# Reading a minibinder interface, replacement by replacement

The target is the GmrSD restriction endonuclease domain-containing protein of Escherichia coli, possibly a single domain of it.

Target sequence: MSLLRKRRDKSKSLSQKSLIECLTCLERFHFRFNAICRLRPSGIDAKYSVLAVSLDKATNKRSIESTISEAIAYFSAKSPNEKVFNEAFVKNLFYTNKKASQRKLIMYIFERFEKKLRGTNELKLDLVSLEHIGAQSSFDSKVVGLMGNLLPLCFTLNESCKNDSLSKKINEYKKSNLKVVNEFIDEYSSNDEEWNAQKVQIRTLSMSAKAYNMI

Starting binder, 70 residues: MERAMLEFLRALFRKEGSEEMLDFLIARYRGYGDSDDPTVRRQLEIFEELREEYRRARDSGDEDRFRYFR

The two are predicted to dock like this:
């Protein structure tokens, strides 16, 4: 019965498109609201409960679609704006050997950037480490762990970079097959000037703008 | 929040979900590799649980239990 319904019902195909839209909206909302901004979920539990009851009561495509539209509208309106998100992205994401609790979230963000740049989900990243463009041993401790100073890089290439200047590190970065690394090279390789805290801050904000709309 | 979100997602997939949709979403979320983002992980767990519920209903012939997948 369920397979026969899936094959025959064009109205169900439209409903499944709306399902994907809803799930994408929720992923984006929780990434912005919970993961990055760490906002308190005032009223969100109650809204989820109301939406679930509305779905249980819905008996046709139109009422299901109406509930999905309500969910999308609610979570879109509750989503942090880009200014709030950018401030949180700078404040809440930090990675060093001594402050490593955000490693997995930062890797998730890089994986989403990589998949967006590739246009497919077919390539899985091998084991990678987080490369500090400005070395942890010499760079400003307040900015060294920001996203703008980080790249995903395989362990061997990371080891080869050590404390070298960016111009020397670019030669090692060119060996990476990650599009996120190639994007960094394209954007910053023509500048032989010193990698500094201002450039880290600029890149961090650029990455925040990409992340806000990416998920 | 997570419990209420889980109940909404269960209700949503019961209405308009399918095994093909669950397979697609699971593959998408697993494509992030070693991500430990709690939201991504929990969504993946929900999708896998729903897929197992669908498979059990299909294998037992109890399709009425998942009539919203029909």
């Amino acid at each position: 019965m369920s397979l026969l319904r899936k094959r025959r019902d064009k109205s169900k195909s439209l409903s499944q498109k709306s399902l994907i839209e809803c799930l994408t909206c929720l992923e984006r909302f929780h990434f912005r609201f919970n993961a990055i901004c760490r906002l308190r979920p005032s009223g969100i539990d109650a809204k989820y409960s109301v939406l679930a009851v509305s779905l249980d009561k819905a008996t046709n495509k139109r009422s299901i679609e109406s509930t999905i539209s309500e969910a999308i509208a609610y979570f879109s309106a509750k989503s942090p704006n880009e200014k709030v998100f950018n401030e949180a992205f700078v404040k809440n994401l930090f990675y060093t050997n001594k402050k490593a609790s955000q490693r997995k979230l930062i890797m998730y963000i890089f994986e989403r950037f990589e998949k967006k740049l590739r246009g497919t989900n077919e390539l899985k990243l091998d084991l990678v480490s987080l490369e500090h463009i400005g070395a942890q041993s010499s760079f400003d401790s307040k900015v060294v762990g920001l996203m703008g100073n980080l790249l995903p890089l395989c362990f061997t290439l990371n080891e080869s970079c050590k404390n070298d200047s960016l111009s020397k590190k670019i030669n090692e970065y060119k060996k990476s097959n990650l599009k996120v690394v190639n994007e960094f090279i394209d954007e910053y390789s023509s500048n032989d000037e010193e990698w500094n805290a201002q450039k880290v801050q600029i890149r961090t904000l650029s990455m925040s703008a990409k992340a806000y709309n990416m998920i | 929040m997570e419990r209420a979100m889980l109940e909404f997602l269960r209700a949503l997939f019961r209405k308009e979900g399918s095994e093909e949709m669950l397979d697609f979403l699971i593959a998408r979320y697993r494509g992030y590799g070693d991500s430990d983002d709690p939201t991504v992980r929990r969504q993946l767990e929900i999708f896998e649980e729903l897929r197992e519920e669908y498979r059990r209903a299909r294998d037992s012939g109890d399709e009425d239990r998942f009539r919203y997948f029909r």

The site is mostly helical. Helix 1 of the binder lies along a hydrophobic surface that includes target Leu19, Leu26, Tyr48, Leu51, Ala52 and Leu55, with the acidic Asp45 and Asp56 at its margins. Helix 2 reaches target Leu23, Glu27, Tyr108 and Arg112, a mixture of nonpolar and charged groups.

All structures and effects on binding described here are inferred by computation, not observed in experiments. Each variant is made from the best design so far, the incumbent, and is compared with it.

## 1. Ala4Gly + Glu16Lys

Binder Ala4, in helix 1, rests against target Asp45. Binder Glu16, in the following loop, only grazes target Gln16 and Leu19.

The pair is predicted to be advantageous and gives a new incumbent. The binder shifts, its Gly4 backbone hydrogen-bonds to target Asp45, and its Lys16 lies against target Leu14, Gln16 and Leu19. Binder Lys15 also reaches target Leu14, binder Tyr32 meets target Phe31, and a backbone hydrogen bond joins binder Gly31 to target Leu105. Glycine may allow a closer approach, while lysine's long hydrocarbon stem may suit the leucines, but their contributions cannot be separated.

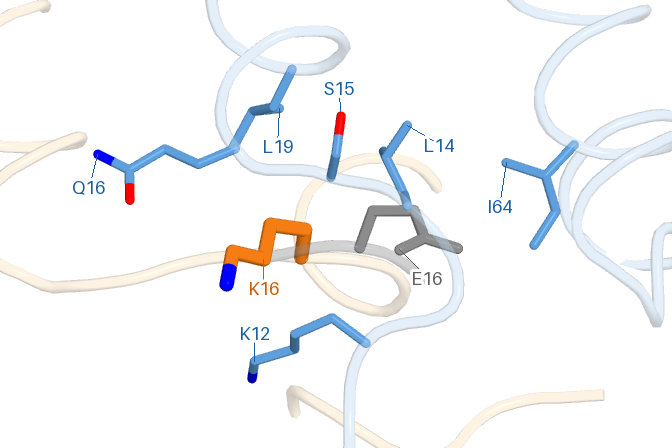
Glu16Lys near target Leu14, Gln16 and Leu19, with the old side chain gray, the new one orange and target residues blue. Dashes in these pictures mark polar contacts in a single prediction; only those that persist from model to model count as bonds in the text.

## 2. Arg3His + Asp37Ser

Binder Arg3 has marginal contact with target Asp45. Binder Asp37, in the loop before helix 3, forms a salt bridge with target Arg40.

These replacements are predicted to be tolerated, without gain, so the incumbent stays. His3 remains peripheral, Ser37 finds no stable partner, and binder Gly31 loses its bond to target Leu105. The salt bridge seems dispensable, as ion pairs exposed to water often are.

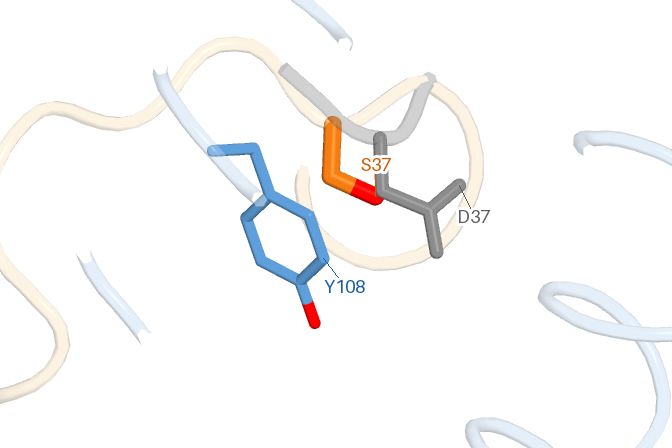
Asp37Ser, with the old binder superimposed on the new pose and target Tyr108 drawn.

## 3. Phe8Leu + Thr39Ser

Binder Phe8 projects from helix 1 into a pocket lined by target Cys22, Leu26, Tyr48, Leu51, Ala52 and Leu55. Binder Thr39, in helix 3, brushes target Asn34 and Arg40.

This variant is predicted to be damaging and is dropped. Leu8 no longer reaches target Cys22 or Leu55, Ser39 only skims target His30, and binder Leu12 parts from target Leu23. An underfilled pocket is the likeliest cause, since leucine is hydrophobic but smaller than phenylalanine, although Ser39 could contribute.

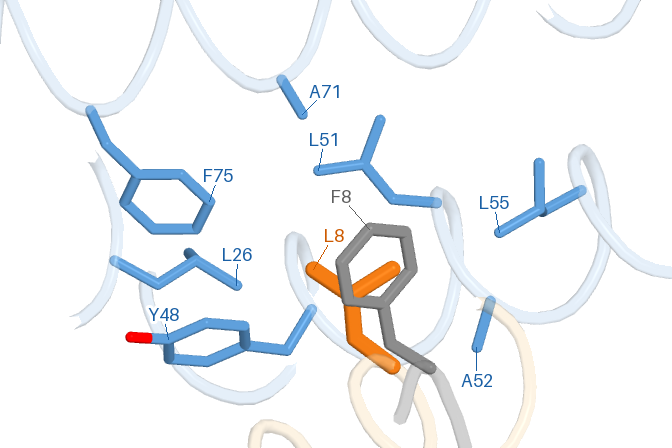
Phe8Leu among target Leu26, Tyr48, Leu51, Ala52 and Leu55.

## 4. Arg28Lys

In helix 2, binder Arg28 pairs with target Glu27 and leans on target Tyr108, close to the positive charge of target Arg112.

Lysine is predicted to be tolerated, leaving the incumbent in place. It keeps the salt bridge but not the tyrosine contact. As the pose shifts, binder Gly31 loses its bond to target Leu105 and binder Val40 leaves target Asn34. A positive charge facing Glu27 may matter more than the group that carries it.

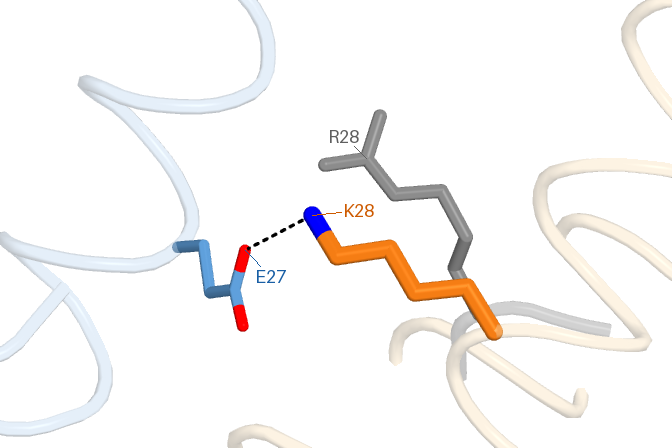
Arg28Lys beside target Glu27, with the old binder overlaid on the new pose.

## 5. Asp37Ser

Binder Asp37, the partner of target Arg40, is now replaced alone.

The change is predicted to be tolerated and is not carried forward. Ser37 gives up the salt bridge and settles against target Asn34. This supports the inference that the binder needs no negative charge here.

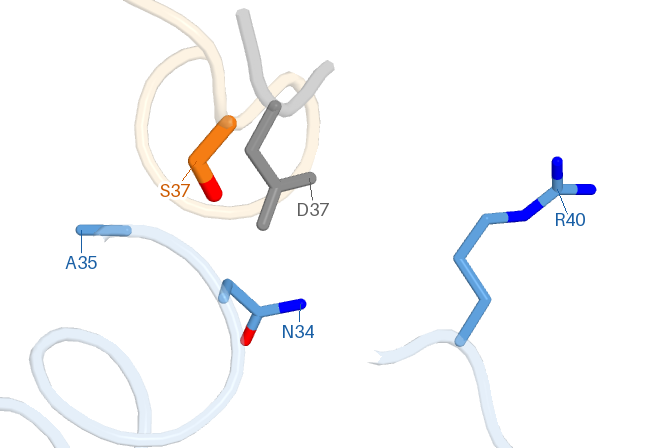
Asp37Ser with target Asn34, Ala35 and Arg40.

## 6. Gly4Ala + Ala11Arg

Both positions are in binder helix 1, where the Gly4 backbone bonds to target Asp45 and Ala11 touches target Leu55.

Together the replacements are predicted to be damaging, and neither is kept. The binder cannot be placed reliably, so there are no new contacts to interpret. Because the starting design accommodates Ala4, suspicion falls on the bulky, charged Arg11, but this variant does not isolate it.

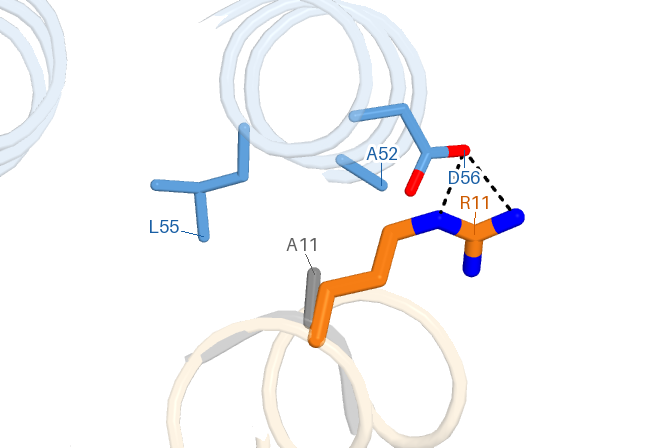
Ala11Arg with target Ala52, Leu55 and Asp56.

## 7. Leu12Ser + Lys16Trp

Binder Leu12, in helix 1, sits among target Leu19, Leu23 and Leu55. Binder Lys16 lies along target Leu14, Gln16 and Leu19.

The incumbent holds, as this combination is predicted to be damaging. Ser12 scarcely reaches target Leu19 and Leu55, while Trp16 meets target Ser15, Leu19, Ile64 and Ile68. In the shifted pose binder Met1 gains contacts, but binder Lys15, Arg28 and Gly31 lose some. A small polar serine is probably a poor match for a leucine cluster, and the large indole ring may also displace the binder.

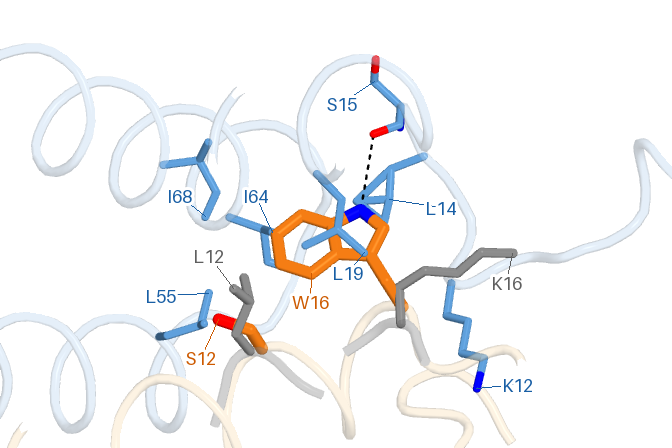
Leu12Ser and Lys16Trp near target Leu19, Leu55, Ile64 and Ile68.

## 8. Tyr32Met

Binder Tyr32, in helix 2, hydrogen-bonds to target Glu27 and also contacts target Phe31 and Tyr108.

This single replacement is predicted to be strongly advantageous, and the variant becomes the incumbent. Met32 keeps the aromatic neighbours and trades target Glu27 for Ala35. Binder Arg28 now lies against target Arg112, while binder Gly31 and Gln43 lose their hold on target Leu105 and His30, respectively. A flexible, nonpolar side chain probably fits this patch better than a rigid phenol. Note that a design can improve while losing hydrogen bonds.

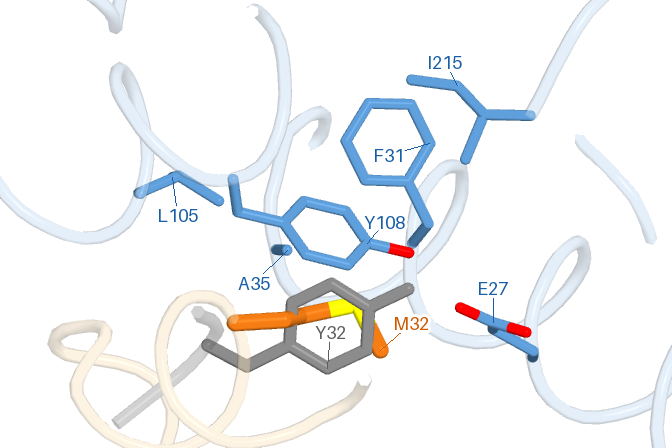
Tyr32Met among target Glu27, Phe31, Ala35 and Tyr108.

## 9. Arg3Asn + Phe8Val

Binder Arg3 sits at the fringe near target Asp45, and binder Phe8 occupies the hydrophobic pocket.

Predicted to be damaging, the pair is discarded. Asn3 makes no lasting contact, and Val8 reaches only target Tyr48, Leu51 and Ala52. The binder moves, breaking the backbone bonds from its Gly4 and Met5 to target Asp45. Since position 3 accepts histidine in variant 2, the smaller side chain at position 8 is again the probable cause.

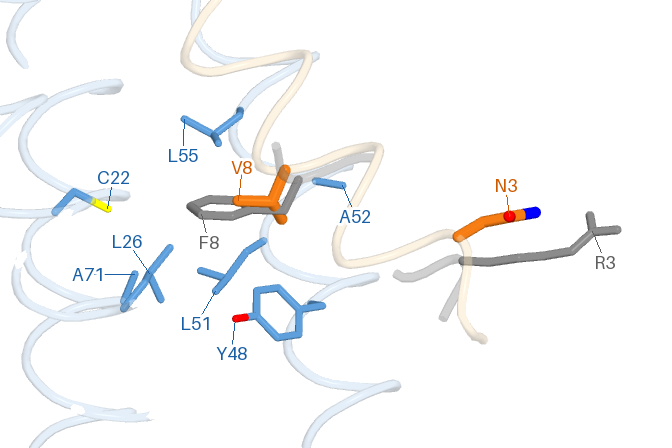
Arg3Asn and Phe8Val, with target Cys22, Leu26, Tyr48, Leu51, Ala52 and Leu55.

## 10. Gly31Asp + Asp37Ser

Binder Gly31, in helix 2, lightly contacts target Lys104, Leu105 and Tyr108. Binder Asp37 touches target Asn34 and pairs with target Arg40.

The result is predicted to be damaging, so the incumbent is unchanged. In a shifted pose, Asp31 contacts target Tyr108 and makes a backbone bond to target Leu105, but its carboxylate approaches target Glu111. Ser37 only grazes target Asn34. Asp37Ser alone is tolerated on an earlier incumbent, which points to Asp31 and suggests charge repulsion.

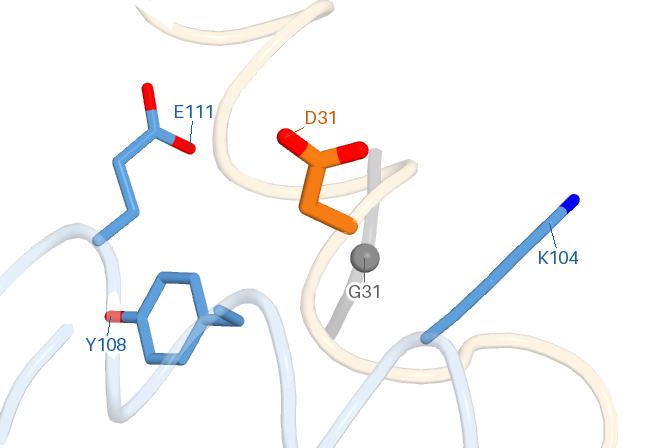
Gly31Asp near target Lys104, Tyr108 and Glu111.

## 11. Lys16Tyr

Binder Lys16 extends from its loop across target Leu14, Gln16 and Leu19.

Tyrosine here is predicted to be damaging, and lysine stays. The ring retains the leucines and adds target Ile64 and Ile68, but loses target Gln16. The pose shifts, and binder Arg28 comes away from target Arg112. Added hydrophobic contact apparently fails to repay the cost of accommodating the ring.

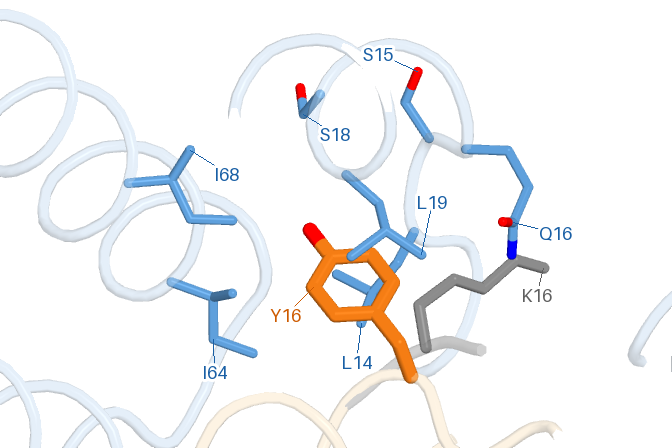
Lys16Tyr with target Leu14, Gln16, Leu19, Ile64 and Ile68.

## 12. Lys15Leu

At the end of helix 1, binder Lys15 contacts target Leu14, Leu55 and Ile64. It also hydrogen-bonds to target Ser13 and to the backbone of target Ala58.

Leucine is predicted to be advantageous and enters the incumbent. It keeps the nonpolar contacts without the hydrogen bonds. Elsewhere, binder Arg28 regains target Tyr108, and binder Arg14 loses a salt bridge with target Asp56. Leucine probably suits these hydrophobic neighbours because it has no charge to pull away from water.

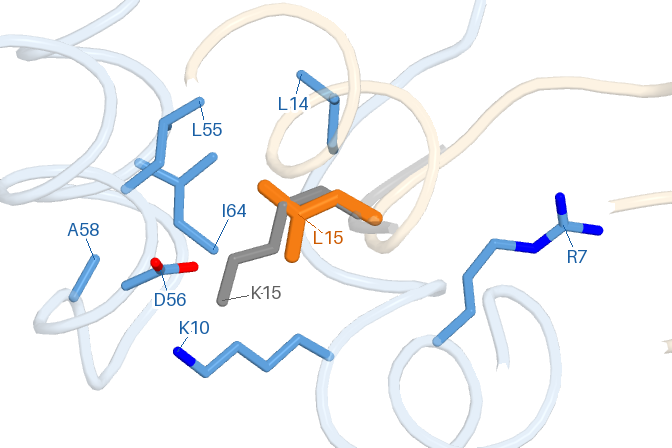
Lys15Leu among target Leu14, Leu55, Ala58 and Ile64.

## 13. Ala11Lys + Lys16Phe

Binder Ala11 touches target Leu55, and binder Lys16 still spans target Leu14, Gln16 and Leu19.

This pair is predicted to be damaging and is set aside. Lys11 contacts target Ala52 and Leu55 and forms a salt bridge with target Asp56. Phe16 has the same partners as the earlier tyrosine, and binder Phe8 loses target Leu26. The aromatic ring could account for the outcome, as in variant 11, although a longer residue at position 11 may also disturb the nearby pocket.

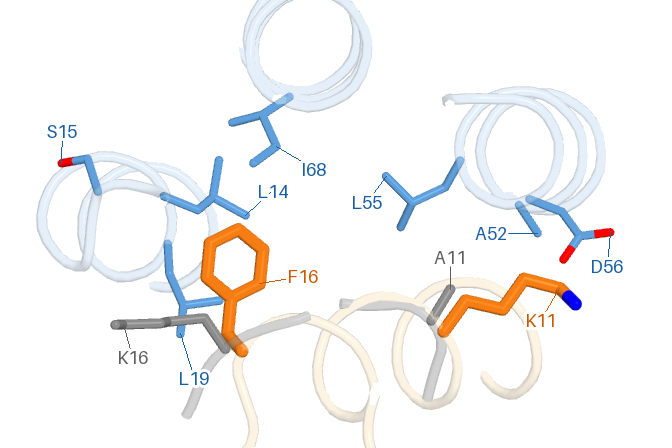
Ala11Lys and Lys16Phe with target Leu14, Leu19, Ala52, Leu55, Asp56 and Ile68.

## 14. Val40Ala + Gln43Asn

In binder helix 3, Val40 rests on target Asn34 and Ala35, and Gln43 lies by target His30.

Shortening both is predicted to be advantageous, and both replacements are kept. Each retains its partners, and Asn43 adds a hydrogen bond to target Asn34. Binder Glu7 now bonds to target Ser49, binder Leu25 meets target Leu23, and binder Met5 gains target His30 while losing its backbone bond to target Asp45. Smaller side chains may let the whole binder seat better, though neither replacement can be credited alone.

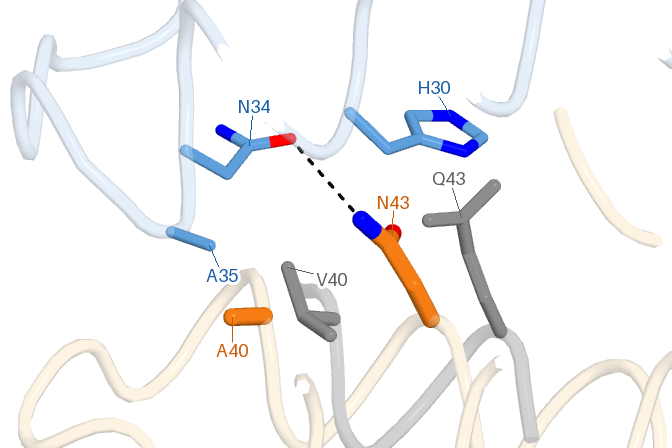
Val40Ala and Gln43Asn beside target His30, Asn34 and Ala35.

## 15. Glu2Ser + Glu7Asn

Near the binder's N terminus, Glu2 skims target Asp45. Binder Glu7, in helix 1, hydrogen-bonds to target Ser49.

The variant is predicted to be tolerated and does not displace the incumbent. Ser2 stays marginal, and Asn7 loses the bond and merely brushes target Ala52. That hydrogen bond therefore seems to contribute little.

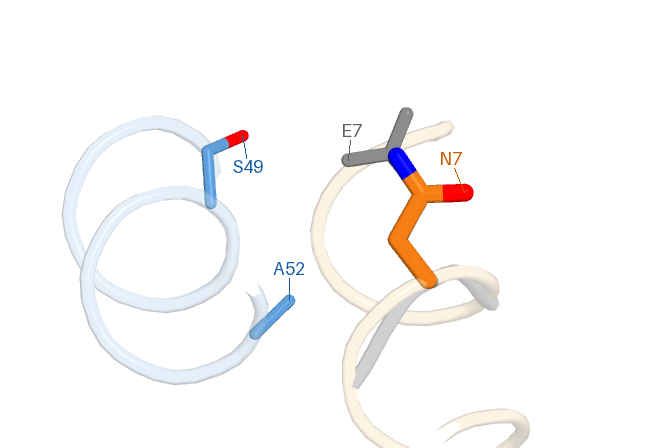
Glu7Asn near target Ser49 and Ala52.

## The resulting design

The best design overall is variant 14, which carries Ala4Gly + Lys15Leu + Glu16Lys + Tyr32Met + Val40Ala + Gln43Asn. It is predicted to be far better than the start, and its interface is modelled with confidence.

Final sequence: MERGMLEFLRALFRLKGSEEMLDFLIARYRGMGDSDDPTARRNLEIFEELREEYRRARDSGDEDRFRYFR

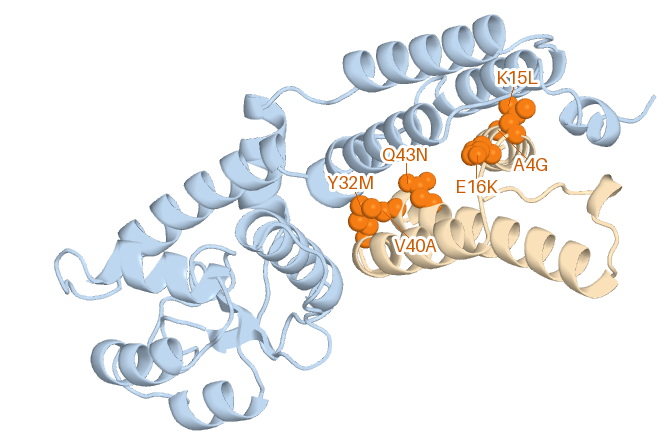
The whole final complex, with the target pale blue, the binder pale orange and side chains that differ from the start as orange spheres.

## What this target wants from a binder

The predictions favor a hydrophobic face on binder helix 1: a large Phe8 filling the pocket between target Cys22 and Leu55, supported by Leu12 and Leu15. On helix 2 they favor the flexible, nonpolar Met32 against target Phe31, Ala35 and Tyr108, the clearest single gain. Either arginine or lysine at binder position 28 can pair with target Glu27.

Around these anchors, the favored binder has compact residues at Gly4, Ala40 and Asn43, and lysine at position 16, although each of these arrives in a paired replacement. Binder positions 2, 3, 7 and 37 appear permissive.

The predictions disfavor an aromatic ring at binder position 16. Less certainly, since other replacements accompany them, they also disfavor a smaller side chain at 8, a small polar one at 12, a long basic one at 11, and an acidic one at 31 near target Glu111. Throughout, a good fit of size and polarity appears to count for more than an extra hydrogen bond or salt bridge.